The target was the transcriptional repressor LexA from Eubacteriales, possibly a single domain of it.

Target sequence: MSSIGNKIVFSRNLRALMEARGKDRKQVCKDLGFKYTTFTDWYNGNKYPRIDKIEMLADYFGVLKSDLIEDKTELPSNAILYNSSHKAPIIGSIPAGYPVLAFEDIEGYADIPYSDEENCFFLRVNGESMKNAGIHTGDLVLIRRQKCADDGQVVAARVNGDEATLKRYKRQGNSVLLLPENPDFEPRIVPVSDFENGDAEIIGIALEVRHTL

Starting nanobody, numbered sequentially along the chain: DVQLVESGGGLVQAGGSLRVSCAASGRTRSIVLMGWFRQAPGKEREFVAAIRWYNDKTYYADSVKGRFTISRDSAKNTVYLQMNSLKPEDTAVYYCAASNLLFVDDPSDEDKYNYWGQGTQVTVSS

Predicted structure:
Amino acid sequence: MSSIGNKIVFSRNLRALMEARGKDRKQVCKDLGFKYTTFTDWYNGNKYPRIDKIEMLADYFGVLKSDLIEDKTELPSNAILYNSSHKAPIIGSIPAGYPVLAFEDIEGYADIPYSDEENCFFLRVNGESMKNAGIHTGDLVLIRRQKCADDGQVVAARVNGDEATLKRYKRQGNSVLLLPENPDFEPRIVPVSDFENGDAEIIGIALEVRHTL
Amino acid sequence: DVQLVESGGGLVQAGGSLRVSCAASGRTRSIVLMGWFRQAPGKEREFVAAIRWYNDKTYYADSVKGRFTISRDSAKNTVYLQMNSLKPEDTAVYYCAASNLLFVDDPSDEDKYNYWGQGTQVTVSS
Repeated sequence: MSSIGNKIVFSRNLRALMEARGKDRKQVCKDLGFKYTTFTDWYNGNKYPRIDKIEMLADYFGVLKSDLIEDKTELPSNAILYNSSHKAPIIGSIPAGYPVLAFEDIEGYADIPYSDEENCFFLRVNGESMKNAGIHTGDLVLIRRQKCADDGQVVAARVNGDEATLKRYKRQGNSVLLLPENPDFEPRIVPVSDFENGDAEIIGIALEVRHTL
Repeated sequence: DVQLVESGGGLVQAGGSLRVSCAASGRTRSIVLMGWFRQAPGKEREFVAAIRWYNDKTYYADSVKGRFTISRDSAKNTVYLQMNSLKPEDTAVYYCAASNLLFVDDPSDEDKYNYWGQGTQVTVSS
């Protein structure tokens, strides 16, 4: 039997909007004057609301009625729906200057498996200084914001206000070695005091590399 | 280089609803966070709500939580503030603001927003 005004689609869209906006059923009912049991029937896909209620919900969430009514998926029947609530921006470089992380352009966004997305970004690699670590021009490297690193971690770091680069981190006495993974490039030896006074900084640690085909 | 234009302000009776919007233009690809602040006469400007551009995570001041909803339309580079159950104390000039800073730990910190609109008046009559 076909379902006119598909109540399952409405329920799914309603729940997705509520989750995205941080609203629970009690809050929506209080704000709009709905009976909790009636709203729960819509939420669970047991009933389809009248059009005037759909209009109230659309206005409440700041969306179109079609965002509640229509099935907007275009996936093949054999696809696995990927639904991530966590994303991070893609940037091409961290330019020279202090204090830095104001960006000219964000290239886009990519899904991440981490809940602390406010501390994450992807850096698009431009150059070959890390090629022996498997990091090549055009790759995306996921960076988590962090001021410190452990030996052997790959970091995004800035020295003397230069453009940030990816290097392997190693602490050696009162110095930090910022090591390329390419013999054609020279290491940087940075006094620990430069990190203390702001002449050098670790922006974050590299968590993963993504290569887009 | 980002321009923000508010619209939708006006006069509304207490208990009513109003929707304000903010259209962003220019170098909008740099925007990470957009939000609303308000300033009543004789008072300091205060945070109302914000939305993180890439994951739609929302933040609200306690005084508006449950009554106001922030949302966006990425195709139009527009953010909306739906204001329900309005009270006379909600009367203020509402300013749209945007940030291009990657790391904003406290979305209520107005110093982290580097683009501002001209404001739109919302008046709630008793």

All structures and outcomes here were predicted rather than measured, and real binding may differ.

## Variant 1: L102M

When the binder took on L102M in CDR3, its predicted engagement with the target was enhanced. The leucine had made a backbone hydrogen bond with target L101 and rested against target L101, F103 and F121. Methionine kept all of this and also reached target A102, probably because its longer, flexible chain suited this hydrophobic patch. Elsewhere, binder N100 gained a hydrogen bond and binder F103 reached target I203, while CDR2 lost a hydrogen bond and a salt bridge. This variant became the parent, the design on which further replacements were made.

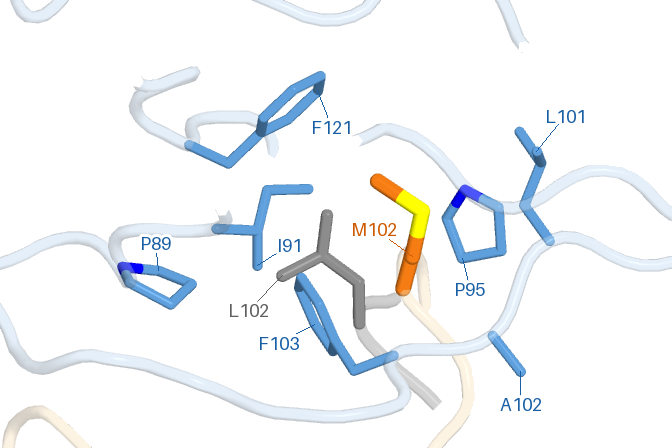
L102M, with the old side chain in gray, the new one in orange, and target residues including L101, A102, F103 and F121 in blue. Dashes in these pictures mark polar contacts in a single prediction; the text goes by what most predictions agree on, which may be fewer bonds.

## Variant 2: V32M and F103Y

The binder was modified through V32M in CDR1 and F103Y in CDR3, and its predicted affinity fell sharply. In the parent, binder V32 lay against target F103, while the binder's own F103 sat among target L101, N119, F121, R145 and I203. The variant could not be placed reliably on the target. Extra bulk or a buried hydroxyl may have been hard to accommodate, but the replacements were not tested separately.

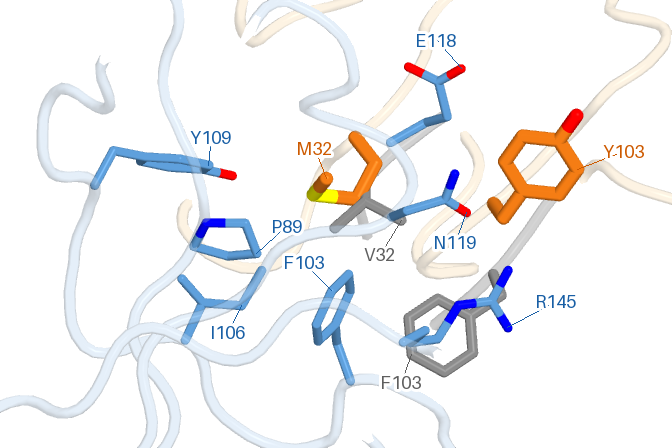
V32M and F103Y with target F103, I106, N119 and R145.

## Variant 3: R27P and L101I

The expectation from modelling was that R27P in CDR1 and L101I in CDR3 left binding about unchanged. Neither arginine nor proline at binder position 27 held a steady contact. Binder L101 had leaned on target V100, whereas isoleucine only grazed target residues 100 to 103, and binder F103 lost touch with target L101. These losses apparently cost little, and the parent was kept.

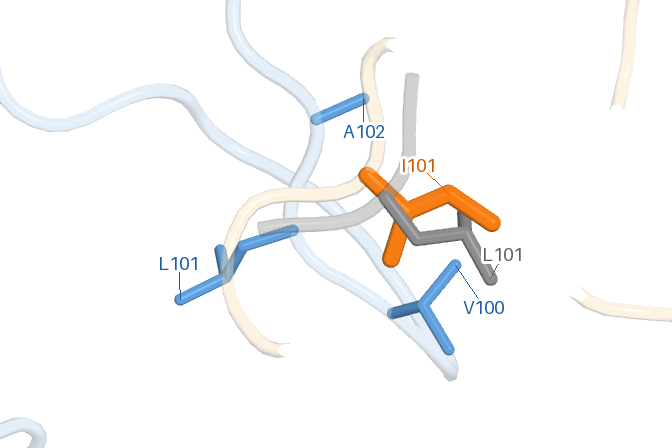
L101I with target V100, L101 and A102.

## Variant 4: R27P and F103L

Once the binder carried R27P and F103L, its computed engagement was severely impaired. No reliable bound structure emerged. Since R27P had been tolerated in variant 3, F103L was the likelier cause. Leucine is hydrophobic, but it may lack the breadth that let the ring span target L101, F121, R145 and I203.

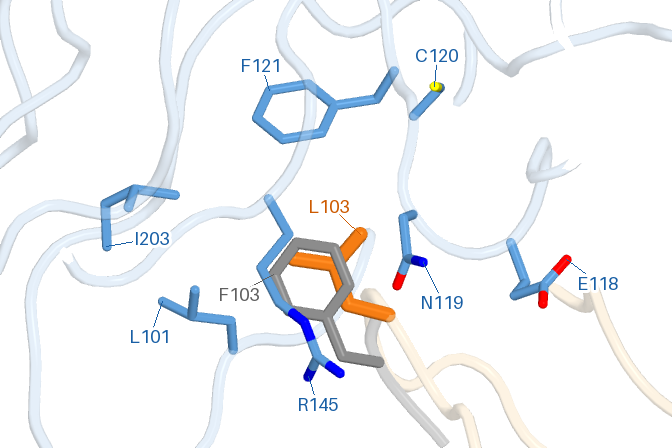
F103L with target L101, N119, F121, R145 and I203.

## Variant 5: R29Y

The single replacement R29Y altered CDR1, and predicted affinity dropped steeply. Binder R29 had formed a salt bridge with target D105 and hydrogen bonds with the backbone of target I106. With tyrosine, the binder's position became uncertain. A rigid, neutral ring was presumably a poor substitute for a flexible, positive chain beside this acidic loop.

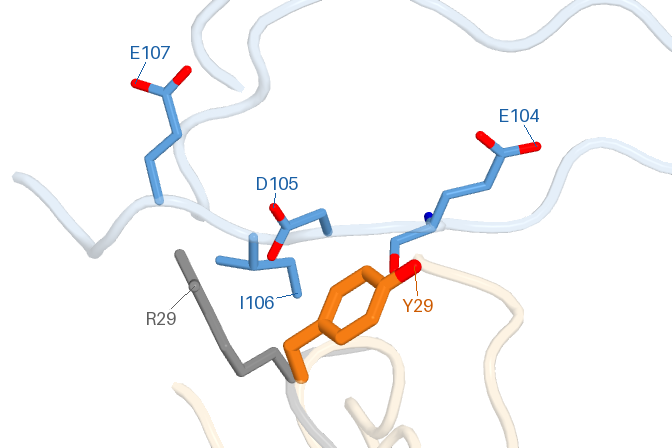
R29Y, laid onto the parent's pose, with target E104, D105, I106 and E107.

## Variant 6: Y54Q and F103L

The prediction was that Y54Q in CDR2, together with F103L, greatly weakened binding. Binder Y54 had rested on target P89, Y109 and E117. Glutamine exchanged P89 for target K87 and hydrogen-bonded to the backbones of K87 and E117. Leucine at binder position 103 retained only target R145 of the ring's former partners.

The binder shifted, and its D105 lost a salt bridge with target R145, although polar contacts formed elsewhere. As in variant 4, suspicion fell on the missing phenylalanine ring.

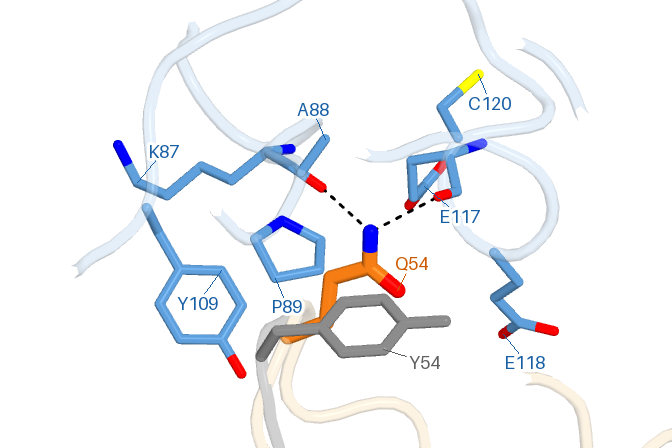
Y54Q with target K87, P89, Y109 and E117.

## Variant 7: I31T and L101S

With I31T in CDR1 and L101S in CDR3, the binder's modelled engagement was impaired. Binder I31 had brushed target I106 and Y109, but threonine made no lasting contact. Serine gave up the leucine's packing against target V100 and only skimmed the next few residues. Both replacements removed nonpolar surface, and either could have caused the decline.

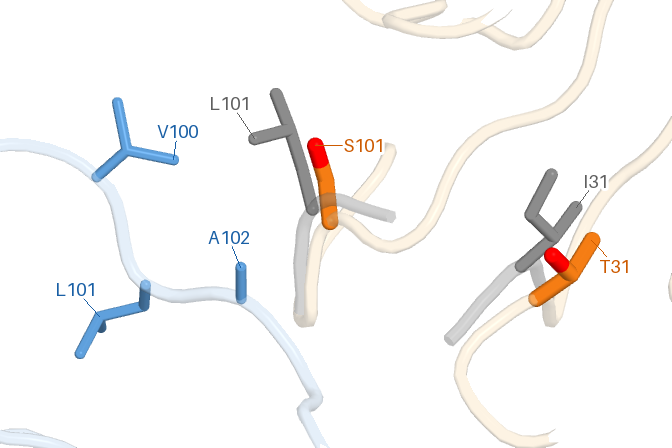
I31T and L101S with target V100, L101 and A102.

## Variant 8: S30N and L101R

The binder was changed through S30N in CDR1 and L101R, and its predicted affinity rose. Binder S30 had simply touched target E104. Asparagine also reached target F103 and hydrogen-bonded to the backbones of target E104, D105 and I106. Arginine preserved the contact with target V100, plausibly because its long hydrocarbon stem can pack much as leucine does.

Binder M102 gained target P95, while binder R29 lost its salt bridge, and both it and binder N100 lost a hydrogen bond. The new amide contacts offered a possible explanation for the gain, but neither replacement was isolated. Both were carried into the new parent.

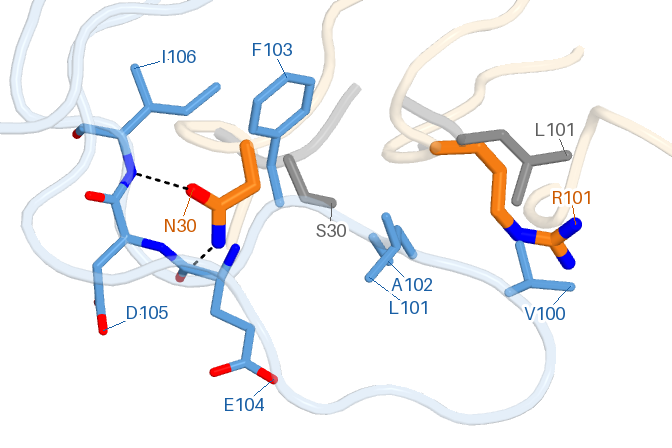
S30N and L101R with the target stretch from V100 to I106.

## Variant 9: Y54F and N100R

Modelling suggested that Y54F, paired with N100R in CDR3, weakened binding greatly. Phenylalanine kept the tyrosine's contacts with target K87, Y109 and E117. Arginine kept the backbone hydrogen bond with target F103, adding contact with target A102 and a salt bridge with target E104. However, the binder shifted, its M102 leaving target P95 and its F103 leaving target I203. The disturbed hydrophobic packing may have outweighed the new charge pairing.

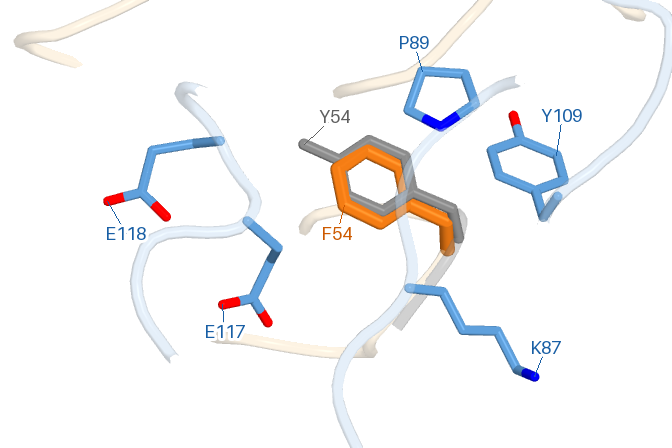
Y54F with target K87, Y109 and E117.

## Variant 10: R52K and D105Y

When the binder took on R52K in CDR2 and D105Y in CDR3, its expected engagement was reduced. Lysine stayed against target E118 and added a salt bridge there. Binder D105 had only lightly touched the target in this parent, whereas tyrosine packed and hydrogen-bonded with target N119 and R145. The only loss was the packing of binder N55 against target E117, so the contacts did not readily explain the result.

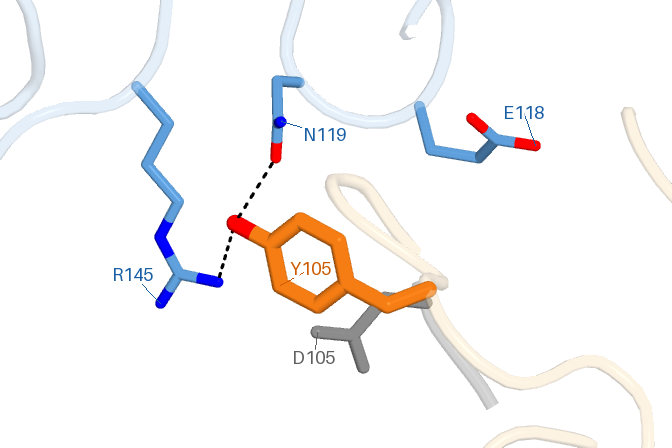
D105Y with target E118, N119 and R145.

## Variant 11: Y54F and R101K

The replacements Y54F and R101K were made together, and computed affinity fell. Phenylalanine held on to target K87 and Y109 but lost E117, while lysine still lay against target V100. Binder M102 lost target P95, and salt bridges regained by binder R29 and D105 did not rescue the variant. Both variants containing Y54F had now fared poorly, hinting that a polar tip was useful there, though each included another replacement.

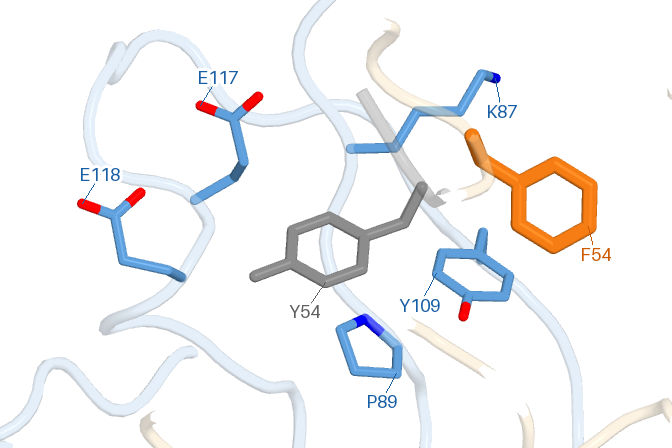
Y54F with target K87, P89, Y109 and E117.

## Variant 12: Y54M and R101N

The forecast was that Y54M and R101N weakened binding. Methionine touched target K87, P89 and Y109 but no longer E117, and asparagine remained against target V100. The binder moved, its D105 regaining the salt bridge with target R145 and its M102 losing target P95. A nonpolar residue at position 54, a shorter one at 101, or both could have been responsible.

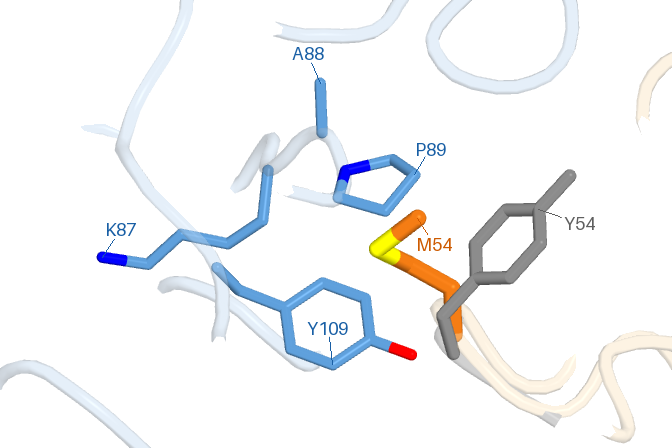
Y54M, with the parent laid onto the new pose, beside target K87, A88, P89 and Y109.

## Variant 13: N30Q and Y54Q

Once the binder carried N30Q and Y54Q, its predicted engagement was enhanced. Binder Q30 gave up the asparagine's hydrogen bonds and touched only target E104. Binder Q54 kept the tyrosine's packing with target K87, Y109 and E117 and added hydrogen bonds to the backbones of K87 and E117, a role well suited to a flexible amide.

Binder R29 recovered its salt bridge with target D105 and its backbone pairing with target I106, and binder R52 formed a salt bridge with target E118. Binder M102 lost target P95, so that contact was apparently dispensable. Credit could not be divided between the replacements, but the result strengthened the case against F103L in variant 6. This variant became the parent.

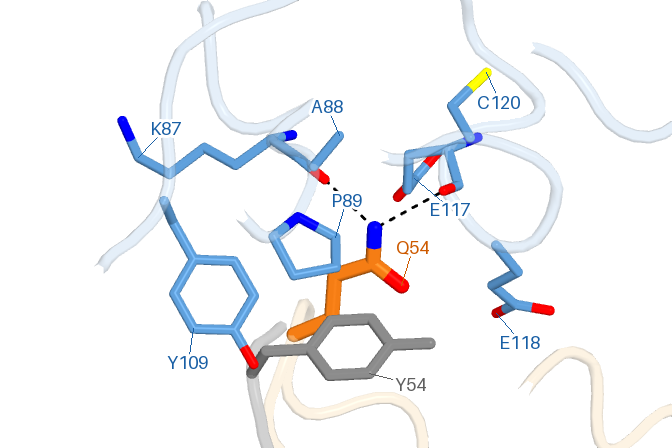
Y54Q with target K87, Y109, E117 and E118.

## Variant 14: D105N

The binder was modified through D105N alone, and its modelled affinity declined. The aspartate had formed a salt bridge with target R145, whereas asparagine merely grazed target E118, N119 and R145. Binder R52 and N55 also lost their polar bonds with target E118, and binder M102 lost target F121. Because the two side chains are similar in size, the negative charge was probably what mattered.

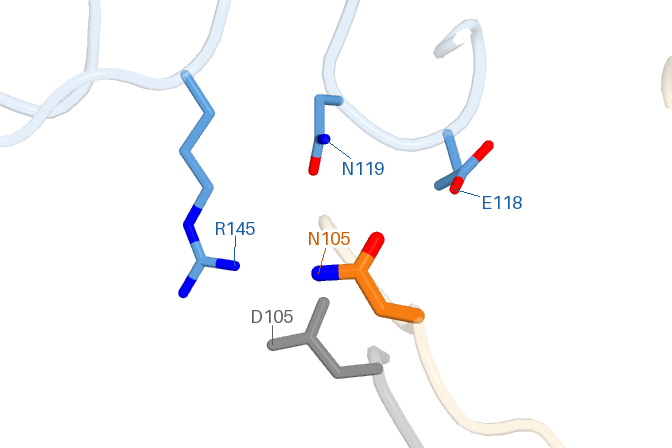
D105N with target E118, N119 and R145.

## Variant 15: R52Q and N100Q

The prediction was that R52Q and N100Q made binding much weaker. In the parent, binder R52 paired with the charge of target E118, and binder N100 hydrogen-bonded to the backbone of target F103. The variant yielded no trustworthy complex. Removing the charge or lengthening the amide side chain might each have done harm.

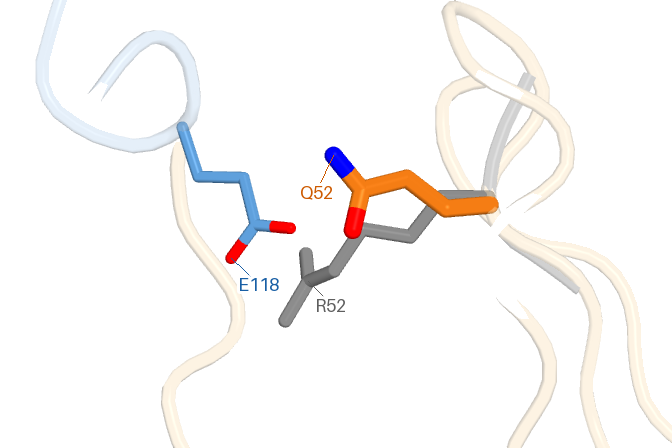
R52Q, laid onto the parent's pose, with target E118.

## Variant 16: Q30F and N100A

With Q30F and N100A, the binder's expected engagement was badly impaired. Phenylalanine put a bulky, nonpolar ring where glutamine had met target E104, and alanine had no side-chain group to bond with the backbone of target F103. No dependable bound arrangement was found, so both explanations remained tentative, and the parent stood.

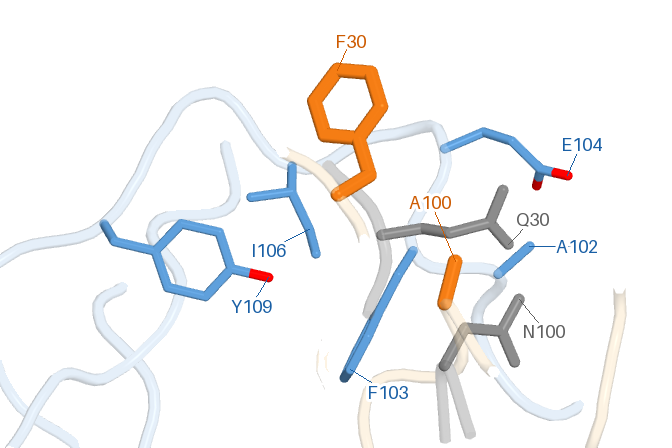
Q30F and N100A with target A102, F103, E104 and I106.

## What the predictions favored

The best design was variant 13, which differed from the start by S30Q, Y54Q, L101R and L102M. It was predicted to bind far better than the starting nanobody, with a confidently modelled interface.

Final sequence: DVQLVESGGGLVQAGGSLRVSCAASGRTRQIVLMGWFRQAPGKEREFVAAIRWQNDKTYYADSVKGRFTISRDSAKNTVYLQMNSLKPEDTAVYYCAASNRMFVDDPSDEDKYNYWGQGTQVTVSS

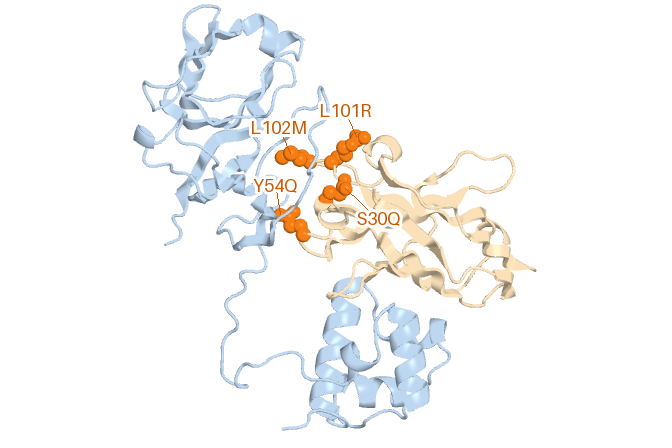
The final complex, with the target in pale blue, the binder in pale orange, and the side chains changed from the start as orange spheres.

The predictions favored a hydrophobic CDR3 core against the target patch around L101, F103 and F121, with methionine at binder position 102 and phenylalanine at 103. Beside it, they favored binder N100 bonding to the target backbone, V32 against target F103, and a side chain at 101 able to pack against target V100, with arginine in the best design.

Around that core, they favored complementary charges: binder R29 with target D105, binder R52 with target E118, and binder D105 with target R145. Amides suited binder position 30, near target E104, and positions 54 and 55, near target E117.

The predictions argued against tyrosine at binder position 29 and against neutralizing binder D105. Less certainly, because the replacements came in pairs, they disfavored changing binder R52, N100 or F103, shortening the side chain at 101, or placing nonpolar residues at 30 or 54. Extra hydrogen bonds and salt bridges did not by themselves ensure better predicted binding.